# Mutations at the interface of a minibinder and a bacterial PTS EIIB domain

The surface covered by the binder consisted mainly of one face of a helix near the target's C-terminus, where a small hydrophobic patch lay among lysine, arginine and other polar side chains. It extended onto a neighbouring strand, a loop and a tyrosine from another helix. The target was a bacterial PTS EIIB type-3 domain-containing protein, and the binder was a 67-residue minibinder. No binding measurements were involved; all structures and outcomes were computed.

Target sequence: MKTLLVCAGGFSTTMMMEAMKKVVKGSEKLAIEDYPMEAIGVDKLERYIDEYDVILVGPQLSHKYEYIAQEAKKRRKPTVLLTSDIYGSMDGSTVMKQAILAYRKNQQSKS

Starting binder sequence: GKMSKEEIIEEVVEEAKEKFGLKDEKKVKKIVELMVNLMEQEGESYEDMLNSLNEETLEDIKEVAQI

This is the structural model for those sequences.
Amino acid sequence: MKTLLVCAGGFSTTMMMEAMKKVVKGSEKLAIEDYPMEAIGVDKLERYIDEYDVILVGPQLSHKYEYIAQEAKKRRKPTVLLTSDIYGSMDGSTVMKQAILAYRKNQQSKS
Amino acid sequence: GKMSKEEIIEEVVEEAKEKFGLKDEKKVKKIVELMVNLMEQEGESYEDMLNSLNEETLEDIKEVAQI
């Protein structure tokens, strides 16, 4: 499951990515090689989106969510708009659970 | 009758507990809430969410609860 975090960048993005990787590394159920992750700015979305399975959107980009969701929908890829509470607390566990649920639900609708 | 979000969450939680014997109600409820919020974001009605419940959906809840 390849995850793309679309965000404004900066320190909070780095911390969020580290928190997500820590959850995967600490899990008995998840293998790190199966969960590659990348973070980009929205200006790179159309270049990167085809290579990823799940699109996460940082709360700072909520005003661009419709655009991001529409690009993902064209490619039959799920999106998750992250809340300020989850992002601000660096809740990697909840983010990864949301990403996996969105991915699994999307896989069911393709079958 | 149209079910509330809370009624749907409770119904899915009870099915997950009954069919799979899940022990930790708090963890199961959290995962079900995340799932319902995701479906709501996608514009699905709560009735459509209930109609999409199956063994695969319940197994996904079980797996994610163990993360």
């Amino acid at each position: 499951m390849k995850t793309l975090l679309v965000c404004a960048g900066g320190f909070s993005t780095t911390m969020m990515m580290e928190a997500m990787k820590k959850v995967v590394k600490g899990s008995e159920k998840l293998a790190i090689e199966d969960y590659p992750m990348e973070a980009i700015g929205v200006d790179k979305l159309e270049r990167y989106i085809d290579e990823y399975d799940v699109i996460l959107v940082g709360p700072q980009l909520s005003h661009k969510y419709e655009y991001i969701a529409q690009e993902a929908k064209k490619r039959r890829k799920p999106t998750v708009l992250l809340t300020s509470d989850i992002y601000g607390s660096m809740d990697g566990s909840t983010v990864m659970k949301q990403a996996i649920l969105a991915y699994r639900k999307n896989q069911q609708s393709k079958s | 009758g149209k079910m509330s979000k809370e009624e749907i969450i409770e119904e899915v939680v009870e099915e997950a507990k009954e069919k799979f014997g899940l022990k930790d109600e708090k963890k199961v409820k959290k995962i079900v809430e995340l799932m319902v919020n995701l479906m709501e974001q996608e514009g699905e009605s709560y009735e459509d969410m209930l109609n999409s419940l199956n063994e695969e959906t319940l197994e996904d809840i079980k797996e994610v609860a163990q993360i």

The starting design met the target through its second and fourth helices and adjoining loops. Each mutant was compared with the reference, meaning the best design up to that point. Target residues are identified as such throughout, and all others belong to the binder.

## The binder's C-terminus and interface helices

With Ile67 changed to Leu, the mutant outperformed the reference in predicted binding. This terminal residue had rested against target Leu30 and Lys97. Leucine lay instead against target Lys29 and Leu30, while the neighbouring Gln66 stopped packing against that lysine. Moving the side-chain branch farther from the backbone may have suited the target loop better. Leu67 was carried forward.

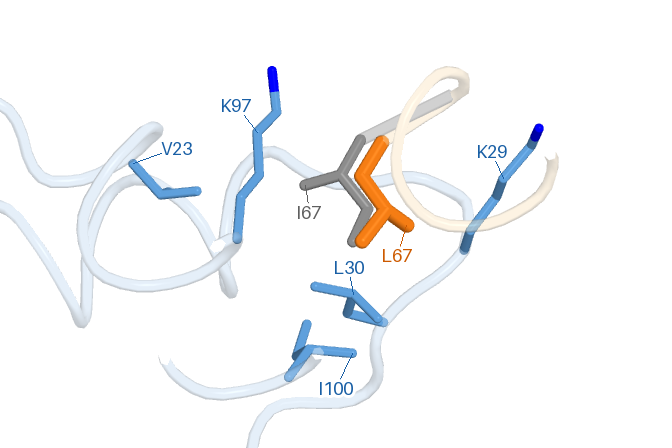
Ile67 to Leu is shown near target Lys29, Leu30 and Lys97, with the old side chain in gray, the new one in orange and target residues in blue. These views use one predicted model apiece and draw its polar contacts as dashes; the description keeps to bonds found in a majority of the models.

In the modelled complex, the Ile31 to Val mutant bound more favorably than the reference. Isoleucine, in helix 2, had touched target Lys97 and Leu101, whereas valine reached only the leucine. The lost contact did not itself explain the gain, although a smaller hydrophobic residue may have let the helix settle more comfortably. Val31 was retained.

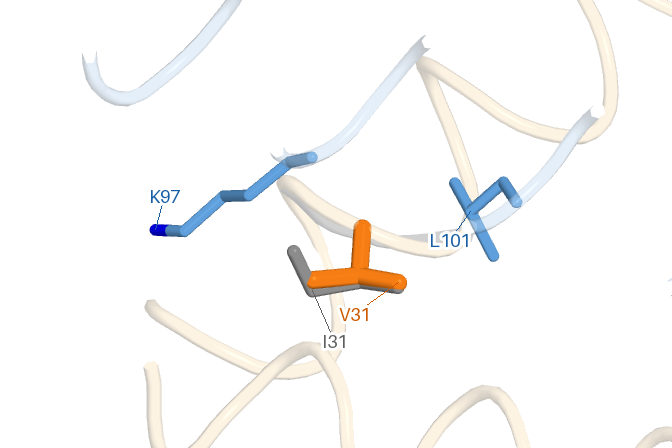
Ile31 to Val is shown with target Lys97 and Leu101.

For Glu56 to Lys, computed affinity showed no real departure from the reference. Both side chains lay against target Gln108 from helix 4. Their partner was uncharged and both offered a flexible aliphatic stem, which may explain why reversing the charge mattered little. The reference stayed as it was.

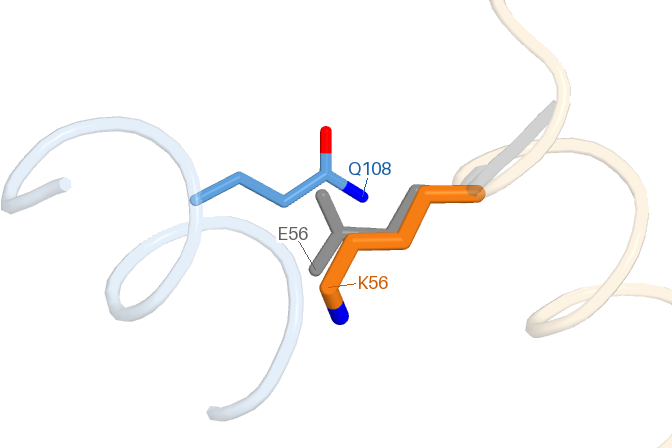
Glu56 to Lys is shown beside target Gln108.

Mutating Gln66 to Leu was predicted to make the binder less potent at binding the target. In the reference, this glutamine at the end of helix 4 formed a hydrogen bond with target Lys29. Leucine, whose side chain cannot accept such a bond, only grazed the lysine, so a polar contact appeared to have been lost with little in return. Gln66 was kept.

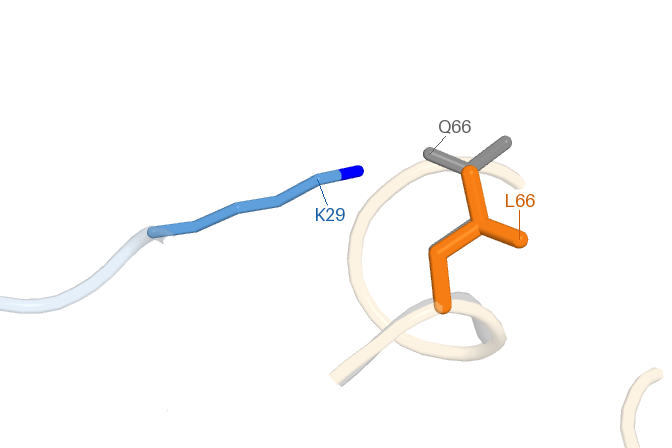
Gln66 to Leu is shown beside target Lys29.

## The target's strand and adjacent helix

The Leu38 to Met mutant underperformed the reference in predicted binding. From helix 2, leucine had contacted target Val80, Leu101 and Ala102, a hydrophobic patch spanning strand and helix. Methionine exchanged target Ala102 for target Gln98. Nearby, Gln41 gained packing against target Leu81 but lost its hydrogen bonds to target Tyr65 and the backbone of target Thr79. The longer side chain may have disturbed this polar network, and it was not adopted.

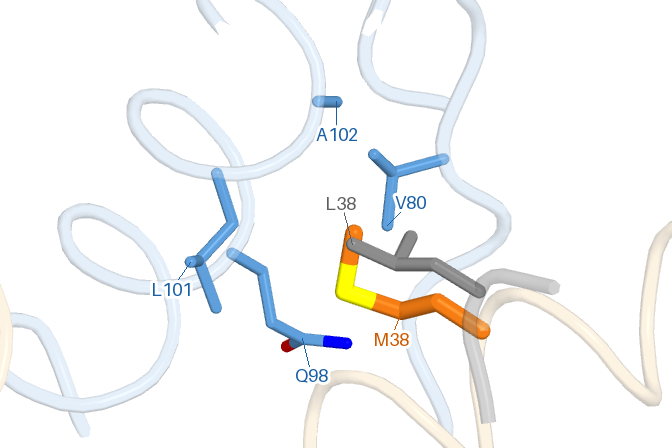
Leu38 to Met is shown among target Val80, Gln98, Leu101 and Ala102.

When modelled with the target, a mutant combining Gln41 to Asn, Glu44 to Asp and Glu63 to Arg bound far less favorably than the reference. Gln41 had formed hydrogen bonds with target Tyr65 and the backbone of target Thr79 and Leu81. Glu44, in a loop, and Glu63, in helix 4, had formed salt bridges with target Lys105 and Arg104, respectively. The mutant could not be placed reliably, leaving its contacts unknown. Shortened side chains and an arginine facing another arginine were plausible causes that could not be separated. All three mutations were discarded.

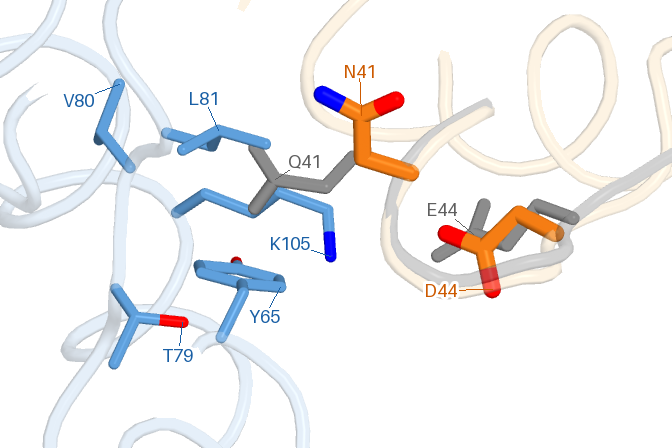
Gln41 to Asn and Glu44 to Asp are shown with target Tyr65, Thr79, Leu81 and Lys105.

## Along the target's C-terminal helix

For Glu47 to Asp, Glu56 to Lys and Glu63 to Asp together, computed affinity improved over the reference. Position 47, in helix 3, had no lasting target contact before or after. Lys56 maintained the contact with target Gln108, and Asp63 preserved the salt bridge to target Arg104 despite its shorter reach. Gln66 now bonded to target Lys29 through its backbone rather than its side chain. Since Lys56 alone had been neutral, the gain probably involved the aspartates or the combination, but the contacts offered no clear cause. All three mutations were carried forward.

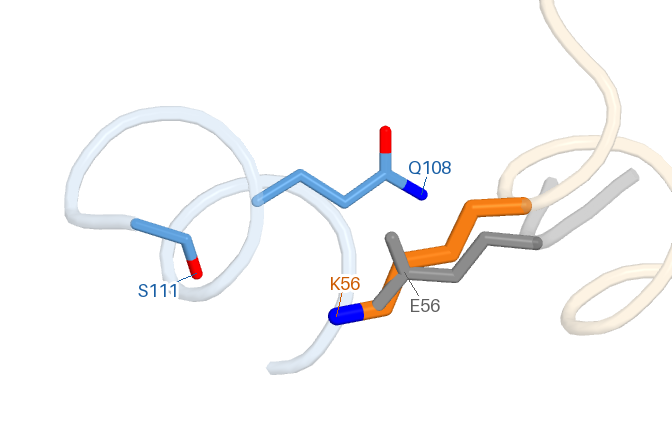
Glu56 to Lys is shown with target Gln108 and Ser111.

Changing Val64 to Tyr was expected to leave the binder far less potent at binding than the reference. Valine, in helix 4, had fitted against target Lys97 and Leu101, and no dependable arrangement of the complex emerged with tyrosine. The aromatic ring was probably too large for the space between the helices. Val64 remained.

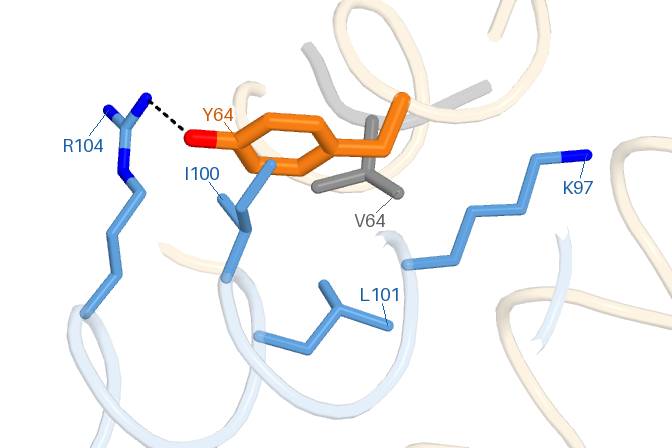
Val64 to Tyr is shown with target Lys97, Ile100, Leu101 and Arg104.

The mutant carrying Ala16 to Val and Thr57 to Ile surpassed the reference in predicted binding. Position 16, in helix 1, made no persistent target contact in either form. In helix 4, Thr57 had brushed target Gln108, and isoleucine lightly touched target Lys105 as well. Val64 also gained a contact with target Ile100. The more hydrophobic side chains may have adjusted the binder's own packing and the seating of helix 4, though neither was tested alone. Both entered the reference.

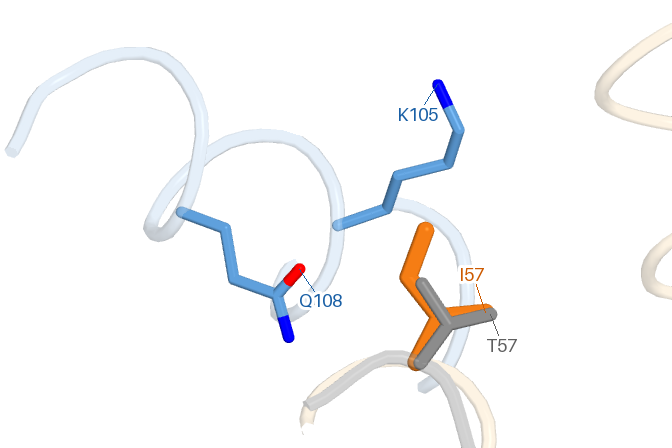
Thr57 to Ile is shown beside target Lys105 and Gln108.

In the computed complex, the mutant with Lys30 to Gln, Asp60 to Trp and Gln66 to Arg bound much less favorably than the reference. In helix 2, Gln30 kept a hydrogen bond to target Thr94 and replaced a like-charge approach to target Lys97 with another hydrogen bond. In helix 4, Trp60 lay across target Arg104, Lys105 and Gln108, but lacked the aspartate's salt bridge to that arginine and hydrogen bond to that glutamine. Arg66 lost the backbone bond to target Lys29 and brought positive charge close to it.

Elsewhere, Leu38, Met39 and Glu44 gained contacts, while Lys56 and Val64 lost some. Poorer charge pairing at positions 60 and 66 may have outweighed the gains, but no single mutation could be blamed. None was kept.

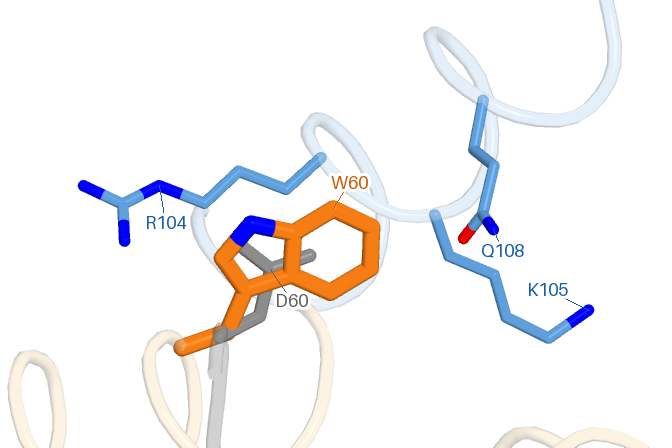
Asp60 to Trp is shown with target Arg104, Lys105 and Gln108.

For Leu34 to Gln, predicted affinity declined sharply from the reference. Leucine, in helix 2, had nestled against target Thr94 and Gln98, and glutamine retained only the latter. Packing was also lost between Lys30 and target Thr94 and between Val64 and target Ile100, although Leu38 gained contact with target Leu101. The partners of Leu34 were polar residues, but their carbon atoms apparently formed a surface better suited to a hydrophobic side chain. Leu34 was retained.

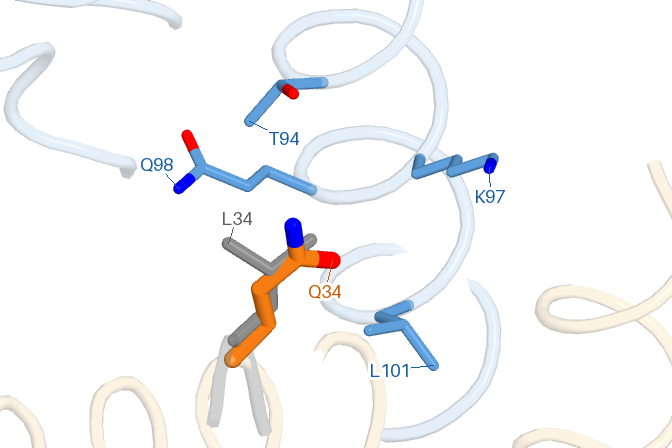
Leu34 to Gln is shown among target Thr94, Lys97, Gln98 and Leu101.

## The target's loop and hydrophobic patch

Gln66 to Leu, introduced into the current reference, was predicted to leave the binder about equally potent at binding. Both residues formed a hydrogen bond with target Lys29 through the binder's backbone. This offered a likely reason for the contrast with the earlier result, when the bond had depended on the glutamine side chain. The reference was unchanged.

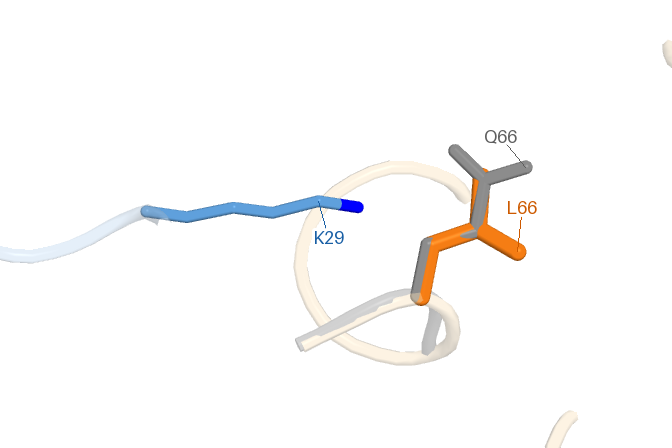
Gln66 to Leu is shown with target Lys29.

The mutant combining Leu34 to Trp and Val64 to Tyr fell far short of the reference in predicted binding. Leu34 had contacted target Thr94 and Gln98, and Val64 had contacted target Lys97, Ile100 and Leu101. With both enlarged, the binder's position became uncertain, consistent with crowding. Tyr64 alone had been very unfavorable in an earlier reference, so the effect of Trp34 could not be judged. Neither was adopted.

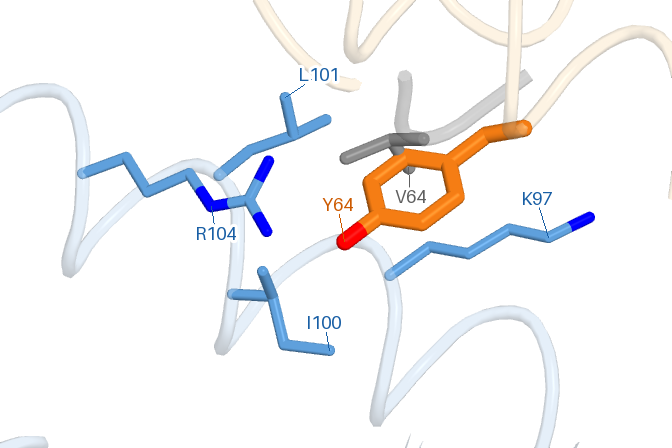
Val64 to Tyr is shown among target Lys97, Ile100, Leu101 and Arg104.

## The rim near target Gln108

Modelled with the target, the mutant bearing Glu10 to Lys, Lys56 to Glu and Lys62 to Met bound far less favorably than the reference. Positions 10 and 62, in helices 1 and 4, had no stable target contacts in either design, and position 56 stayed against target Gln108. Lys30 lost its packing against target Thr94, and Gln66 its backbone bond to target Lys29. Conversely, Leu38 gained contacts with target Val80 and Leu101, and Glu44 a salt bridge to target Lys105. These mixed changes did not explain so large a decline, which may have arisen within the binder itself. The mutations were dropped.

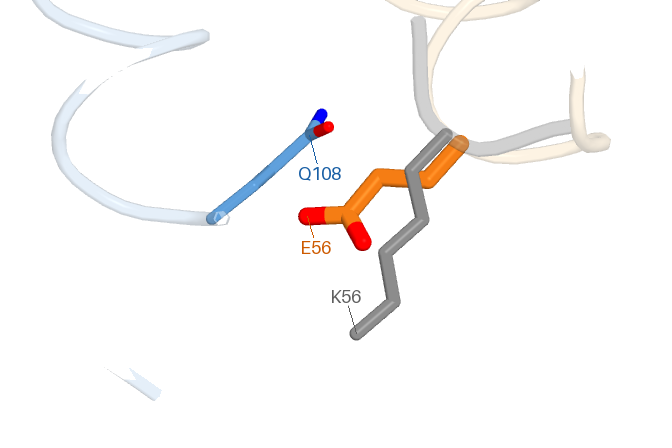
Lys56 to Glu is shown beside target Gln108.

For Glu55 to Asp, Lys56 to Glu and Ile57 to Lys, all in helix 4, computed affinity declined from the reference. Position 55 still lacked a lasting target contact, and Glu56 still met target Gln108. Lys57 pressed against target Lys105, which isoleucine had only skimmed. Leu38 gained contact with target Leu101 as Met35 lost it, and Gln41 no longer packed against target Tyr65. Bringing lysines together may have been unfavorable, but that effect was not isolated. The reference was kept.

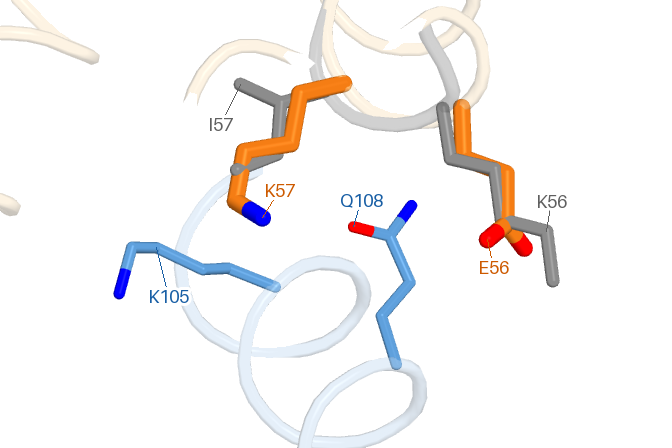
Ile57 to Lys and Lys56 to Glu are shown with target Lys105 and Gln108.

Changing Ile57 to Leu was expected to make the binder about as potent at binding as the reference. Leucine lay more fully against target Lys105 and Gln108 than isoleucine had, suggesting that closer packing at this polar rim added little. Ile57 stayed in place.

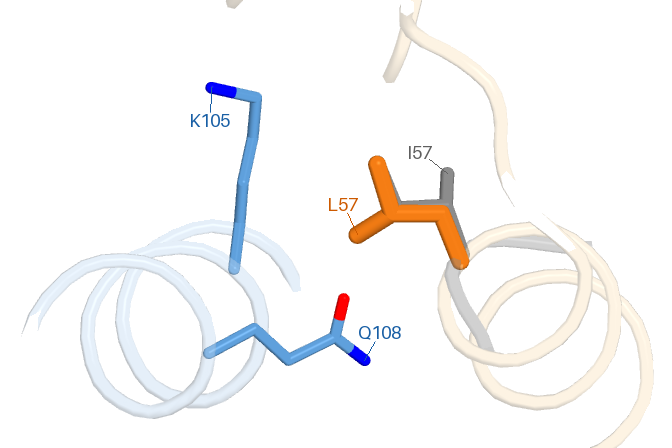
Ile57 to Leu is shown beside target Lys105 and Gln108.

## The contact face of binder helix 2

The mutant with Leu34 to Thr and Gln41 to Leu greatly underperformed the reference in predicted binding, and no reliable complex was obtained. Threonine offered less hydrophobic surface for target Thr94 and Gln98. Leucine lacked the amide with which Gln41 had bonded to target Tyr65 and the backbone of target Thr79 and Leu81. Either change could have contributed, and neither was carried forward.

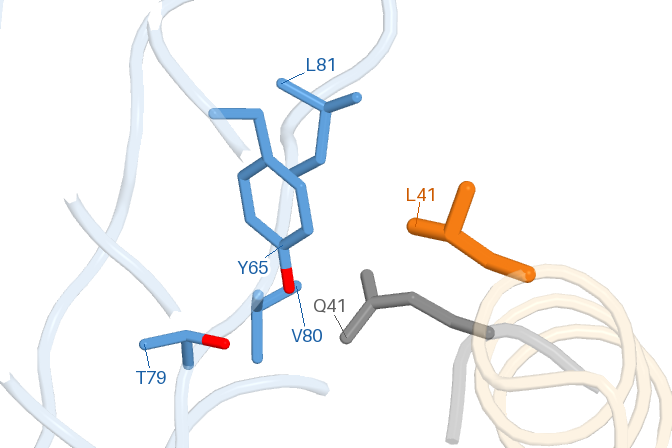
Gln41 to Leu is shown with target Tyr65, Thr79, Val80 and Leu81, with the mutant superimposed on the reference's pose.

## The interface as a whole

The best design carried Ala16 to Val, Ile31 to Val, Glu47 to Asp, Glu56 to Lys, Thr57 to Ile, Glu63 to Asp and Ile67 to Leu. It was predicted to bind far better than the starting design, and its interface was modelled with confidence.

Final binder sequence: GKMSKEEIIEEVVEEVKEKFGLKDEKKVKKVVELMVNLMEQEGESYDDMLNSLNEKILEDIKDVAQL

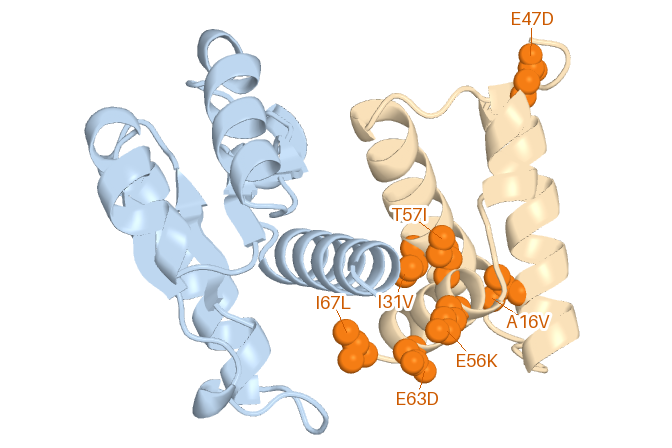
The final complex is shown with the target in pale blue, the binder in pale orange and side chains that differ from the start as orange spheres.

The predictions favored compact aliphatic side chains along the target helix: Val31 and Val64 around target Leu101, Leu34 against target Thr94 and Gln98, and Leu38 at target Ala102. Met35 also contacted target Leu101, and Leu67 suited the loop at target Lys29 and Leu30. Around these, the favored design kept Gln41 bonded to target Tyr65 and the strand backbone, Asp60 and Asp63 paired with target Arg104, and Glu42 paired with target Lys105. Support for these polar choices was less direct, because positions 41, 60 and 63 changed only in combinations and position 42 was never varied.

The predictions tolerated glutamate or lysine at position 56 when it alone was changed, isoleucine or leucine at 57, and leucine at 66 once the backbone supplied the hydrogen bond. They argued against tyrosine at 64, glutamine at 34 and methionine at 38, and more tentatively against shortening Gln41, removing its amide or giving up the acidic partners of target Arg104.